# Reshaping a Minibinder Interface on the Cysteine Metabolism Repressor

An arginine projects from a helix of the target, the cysteine metabolism repressor of Bacillota, offering a binder both a charged tip and a long aliphatic stem. Around it lie small nonpolar side chains, further basic residues and acidic loops.

The target sequence is: MQLNITTDYAIRIILALANRDGEVVSSKDISMTMKIPQKYVLKITRSLVAAELIERRSGVYGGFLLAKKPEEISLLEIVKVMEPTMYVNRCLEEDNYCSRDAVDNCSIRKFYTNFQNIIEEKFSEITIKTLIDNK

The starting design, a 78-residue helical minibinder, is: SRRMIRMARRLVKQVKGMTRDEAEELVDFVERLYNQLDANGQTERADRVMANLLELRKRLYRRGFFDLAERVERVIFN

All structures and binding outcomes here come from computed models of the complex, not from measurement. Each candidate carries one or more swaps and is compared with the template, the best design up to that point.

Initially, the binder's Tyr34, Asp38, Asp47 and Met50 surround that arginine, target Arg46. The binder's third helix continues past target Val81 and Met82 toward Pro84 and Glu94, while its fourth sets Phe77 against target Thr6, Ile44 and Met82.

## The third helix and the Ile44 pocket

Relative to the starting template, Leu54→Gly/Lys58→Arg weakens the predicted association. In the template, binder Leu54 rests on target Ser47, and binder Lys58 hydrogen-bonds to the backbone of target Lys80. The candidate cannot be placed reliably, so its contacts are unknown. Glycine removes packing surface and may loosen the third helix, but either swap could be responsible.

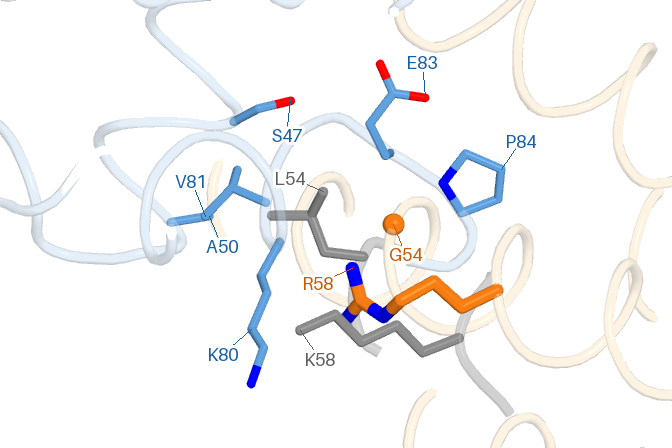
Lys58→Arg and Leu54→Gly are shown near target Ser47, Lys80 and Val81, with old side chains gray, new ones orange and target residues blue. Only one of the repeated predictions is pictured each time, with dashes for its possible hydrogen bonds; only those that persist from model to model count as bonds in the text.

Consider next Met50→Ala/Phe77→Tyr, which helps modelled binding. In the third helix, alanine keeps the contact with target Arg46 but gives up target Ala50. Tyrosine preserves the ring's packing, adds target Lys43 and hydrogen-bonds to target Ser47. A hydroxyl plausibly suits the polar rim of this partly nonpolar pocket, although its effect is not isolated. Both swaps enter the template.

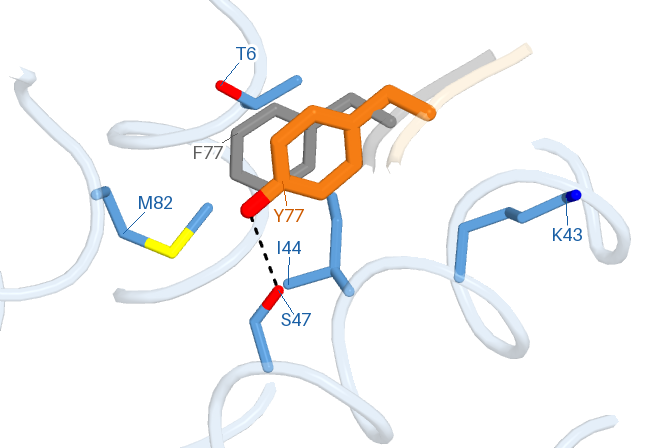
Phe77→Tyr is shown among target Thr6, Lys43, Ile44, Ser47 and Met82.

With Ala46→Ser/Lys58→Asp, predicted binding falls sharply. Binder Ala46 only grazes target Arg46 in the template, whereas binder Lys58 donates a hydrogen bond to the backbone of target Lys80, something aspartate cannot do. No trustworthy complex emerges for the candidate, so a disturbed backbone contact is only a possible explanation.

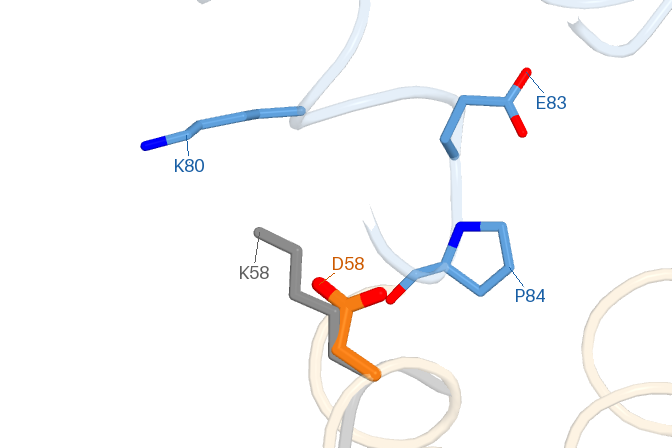
Lys58→Asp is shown near target Lys80, Glu83 and Pro84, with the candidate laid onto the template's pose.

Compared with the template, Tyr61→Glu/Ile76→Gln greatly weakens the computed association. Binder Tyr61 lies against target Pro84 and Thr85, while Ile76, in the binder's fourth helix, brushes target Lys43 and Ser47. Placement is again uncertain. Glutamate removes a ring and could bring negative charge near target Glu93, both plausible costs.

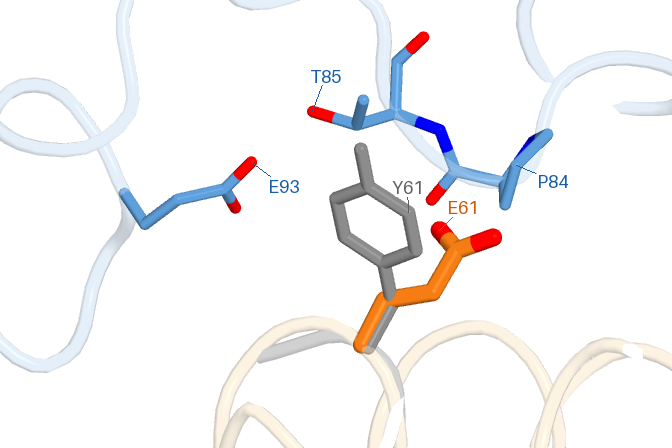
Tyr61→Glu is shown near target Pro84, Thr85 and Glu93, with the candidate superposed on the template's pose.

## The arginine patch and the fourth helix

The next candidate is Thr43→Glu/Asp47→Phe/Glu73→Asn, and it is predicted to help binding. Binder position 43 trades packing against target Arg56 for a salt bridge to Arg46. Position 47 surrenders its bridges to both arginines and instead lays a ring against them and target Val49 and Phe64, suggesting that this charged patch also offers useful nonpolar surface.

Binder position 73 moves from the fringe of target Asn4 and Thr6 onto Pro84, and binder Asp38 gains a bridge to target Lys43. All three swaps are carried forward, with their separate contributions unresolved.

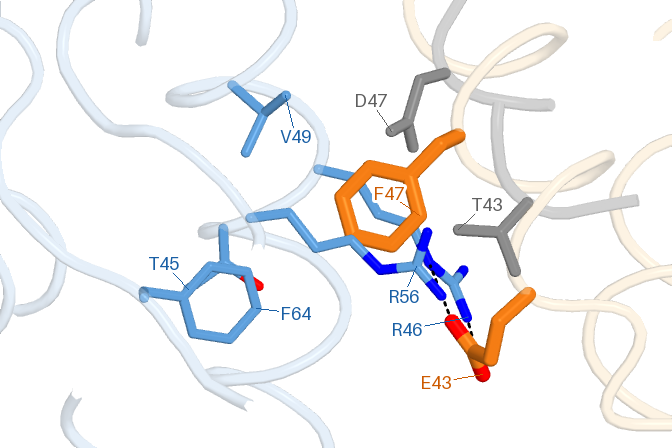
Asp47→Phe and Thr43→Glu are shown with target Arg46, Val49, Arg56 and Phe64.

When Ile76→Met is made alone, modelled binding goes up. Like isoleucine, methionine only skims target Lys43 and Ser47, so its own contacts do not explain the gain. Binder Leu54 now meets target Val81, perhaps reflecting a small shift in seating. Met76 joins the template.

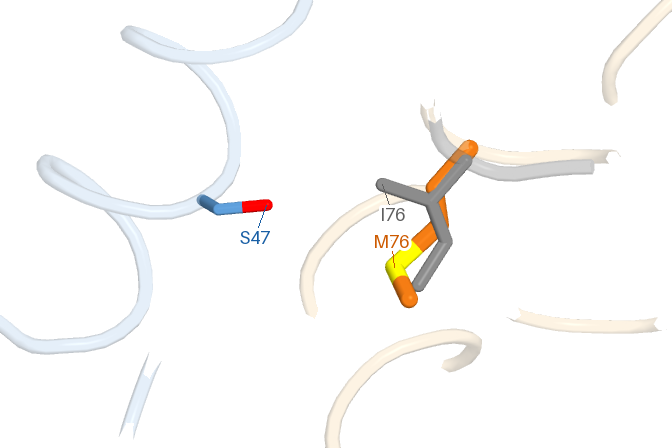
Ile76→Met is shown beside target Ser47.

## The loops around Thr85 and Glu93

Relative to this template, Val49→Ala/Tyr61→His strengthens the predicted association. Binder position 49 has no persistent target contact in either form. Histidine releases target Pro84, keeps the packing that tyrosine by now makes with Thr85 and Glu93, and adds a hydrogen bond to Glu93. A compact ring with a donor may suit this acidic loop. Elsewhere, binder Phe66 gains contact with target Glu93, and binder Leu54 eases off target Val81. Both swaps are retained.

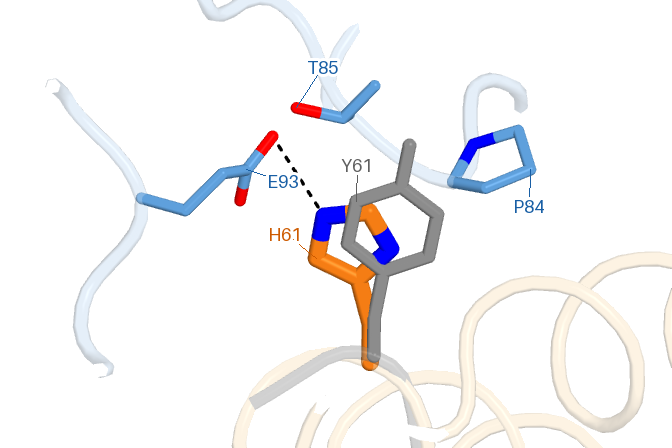
Tyr61→His is shown with target Pro84, Thr85 and Glu93.

## The surface between Ser47 and Val81

Take now Ala51→Ile/Leu54→Tyr/Met76→Ser, which severely hurts computed binding. Isoleucine firms up a faint contact with target Ala50, and tyrosine presses on target Ala50, Ala51 and Val81, which leucine only brushes. Serine remains peripheral, near target Lys43.

Further along, binder Arg57 exchanges its backbone hydrogen bond to target Met82 for one to Lys80 and leaves Pro84, while binder His61 loses its packing on target Glu93. Added bulk may lever the helix away from these partners.

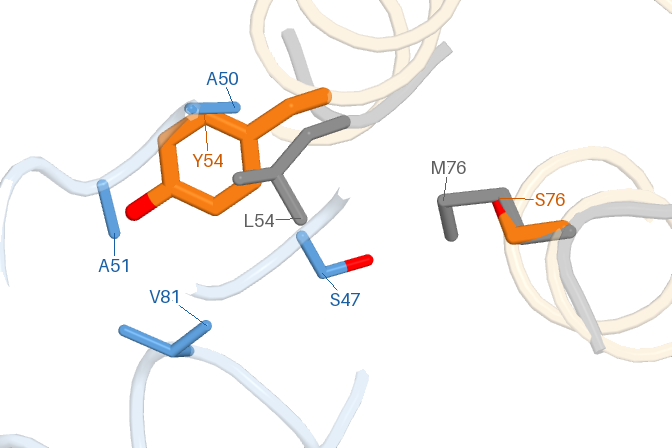
Leu54→Tyr and Met76→Ser are shown with target Ser47, Ala50, Ala51 and Val81.

With Glu44→Leu/Leu54→Ile, expected binding drops steeply. The template's Glu44 forms a salt bridge with target Arg56, which leucine hardly reaches. Isoleucine settles on target Ser47, and binder Arg57 again loses its bond to target Met82. Both the missing charge pair and altered seating could contribute.

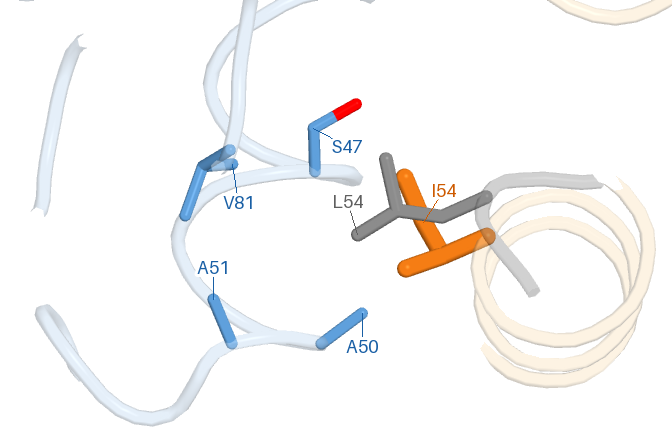
Leu54→Ile is shown facing target Ser47, Ala50, Ala51 and Val81.

Set against the template, Leu54→Arg greatly weakens the modelled association. The arginine lies against target Ala51, but binder Arg57 loses its Met82 bond and Pro84 packing on the target, and binder His61 no longer rests on target Glu93. This lone swap shows that a lightly contacting position can matter, probably because the side chain it holds affects how the rest of the helix sits.

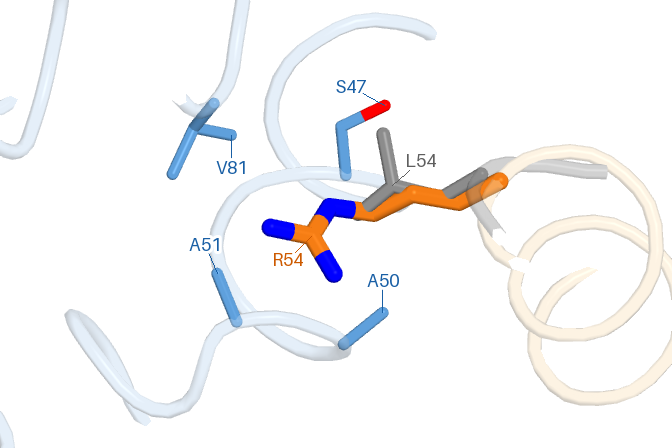
Leu54→Arg is shown opposite target Ser47, Ala50, Ala51 and Val81.

## The charged edges and the central contacts

We turn to Gln14→Arg/Arg62→Glu, which leaves predicted binding about the same. Position 14, in the binder's first helix, makes no lasting target contact before or after. Position 62 loses its salt bridge to target Glu94, while binder Ala46 closes on target Arg46 and binder Arg57 adds a bond to the backbone of target Lys80. The bridge may be dispensable, or these gains may offset it. The template is unchanged.

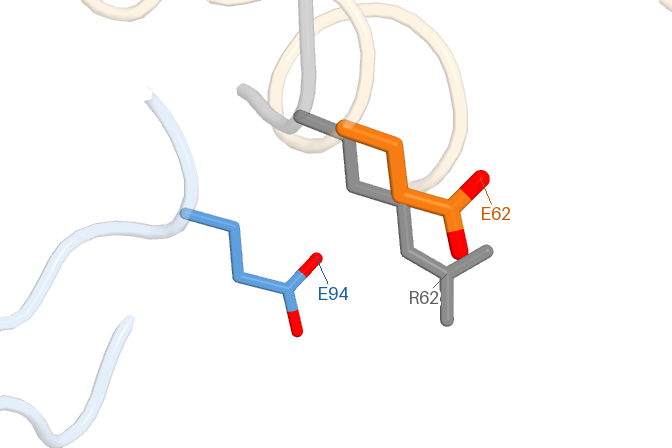
Arg62→Glu is shown with target Glu94.

Under Tyr77→Trp, computed binding goes down markedly. Tryptophan touches the same pocket residues but lacks the hydrogen bond to target Ser47, and renewed packing of binder Leu54 on target Val81 does not compensate. The pocket appears to value a well-placed hydroxyl above a larger ring.

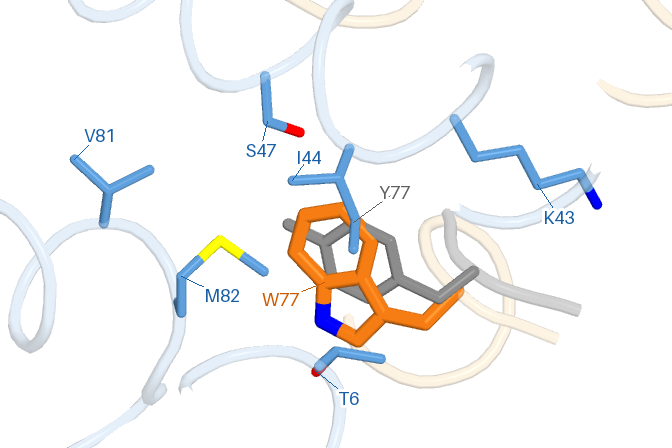
Tyr77→Trp is shown among target Thr6, Lys43, Ile44, Ser47 and Met82.

Relative to the template, Glu44→Phe/Ala46→His weakens the predicted association by a wide margin. Phenylalanine replaces the bridge to target Arg56 with a glancing contact. Histidine packs against target Arg46 more fully than alanine, and binder Leu54 meets target Ser47, but binder Glu43 loses its bridge to target Arg46. The new packing seemingly cannot repay the lost charge pairs.

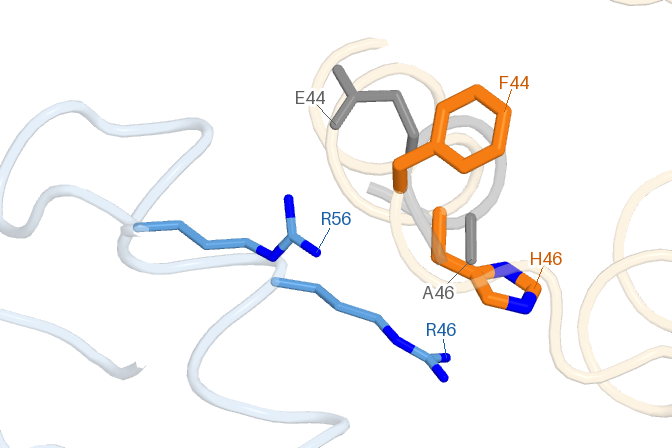
Glu44→Phe and Ala46→His are shown with target Arg46 and Arg56.

Consider Leu54→Trp/Arg62→His, which hurts modelled binding. Tryptophan covers target Ser47, Ala50, Ala51 and Val81, all lightly touched by leucine, and hydrogen-bonds to the Val81 backbone. Histidine gives up the bridge to target Glu94. Because losing that bridge is tolerated in an earlier candidate, suspicion falls on tryptophan, although its contacts show no obvious defect.

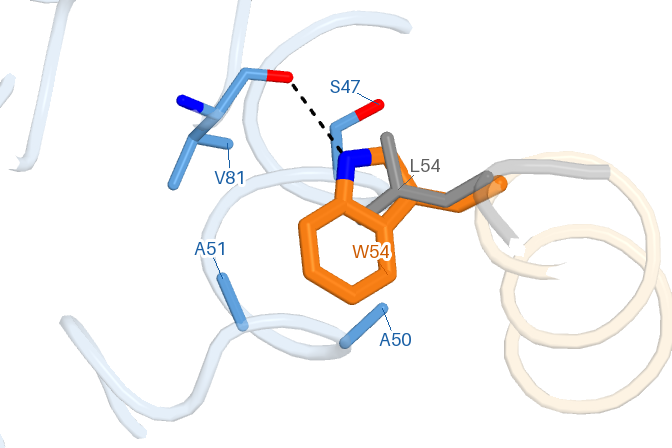
Leu54→Trp is shown against target Ser47, Ala50, Ala51 and Val81.

With Glu43→Arg/Glu44→Asp, expected binding declines. Aspartate preserves the bridge to target Arg56, whereas the new arginine forfeits the bridge to target Arg46 and merely grazes Arg56. Charge reversal beside a basic patch is the likelier cause.

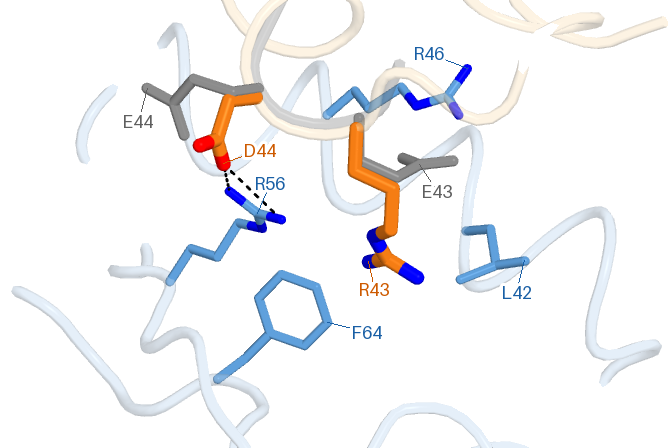
Glu43→Arg and Glu44→Asp are shown near target Arg46, Arg56 and Phe64.

Compared with the template, His61→Phe/Tyr77→Gln weakens the computed association. Phenylalanine keeps target Thr85 but loses Glu93. Glutamine holds target Thr6 and Met82, hydrogen-bonding to the former and to the latter's backbone, yet abandons Lys43, Ile44 and Ser47. Binder Leu54 settles on target Ala50 and Ala51, while binder Arg57 shifts a backbone bond from target Met82 to Lys80. Each swapped position may need a ring and a donor together.

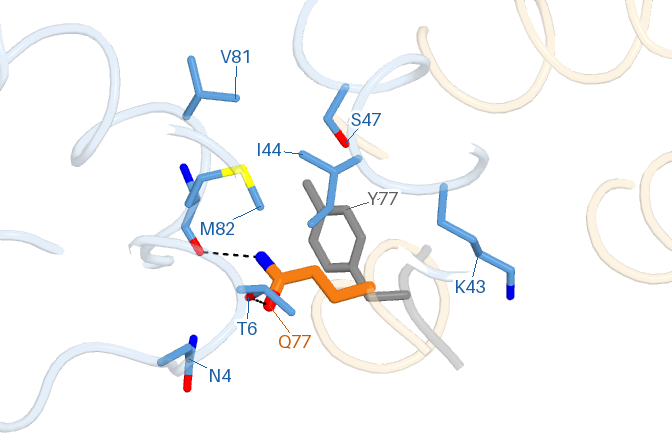
Tyr77→Gln is shown among target Thr6, Lys43, Ile44, Ser47 and Met82.

## The whole interface

The best design is the template established by Val49→Ala/Tyr61→His, and it is predicted to bind far better than the starting design. In full, it carries Thr43→Glu/Asp47→Phe/Val49→Ala/Met50→Ala/Tyr61→His/Glu73→Asn/Ile76→Met/Phe77→Tyr.

Its sequence is: SRRMIRMARRLVKQVKGMTRDEAEELVDFVERLYNQLDANGQEERAFRAAANLLELRKRLHRRGFFDLAERVNRVMYN

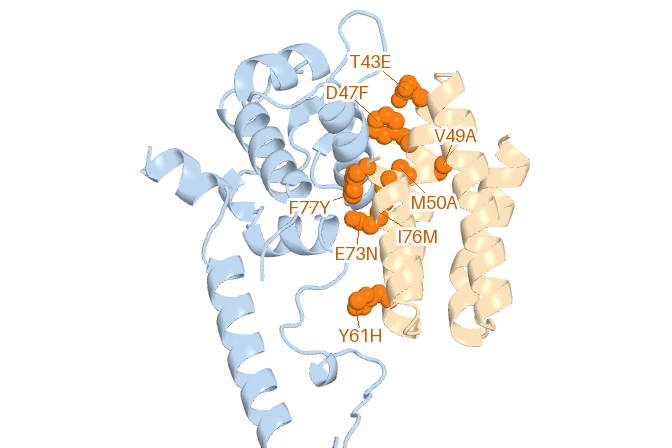
The final complex is shown with the target pale blue, the binder pale orange and side chains that differ from the start as orange spheres.

Around target Arg46 and Arg56, the predictions favor acidic side chains at binder positions 38, 43 and 44, supported by Tyr34 and a phenylalanine at 47. In the pocket, they favor a tyrosine at binder position 77 that packs and also reaches target Ser47. Toward the loops, they favor binder Arg57 bonded to the backbone of target Val81 and Met82, and binder His61 paired with target Glu93. Methionine is preferred to isoleucine at binder position 76 for unclear reasons, and several other preferences rest on combined swaps or on contacts alone.

The predictions argue against removing the acids that face the arginines, replacing binder Tyr77 with tryptophan or, less certainly, placing acids at binder positions 58 and 61. They also favor keeping leucine at 54, since every candidate that replaces it fares worse, even when the new side chain touches more of the target.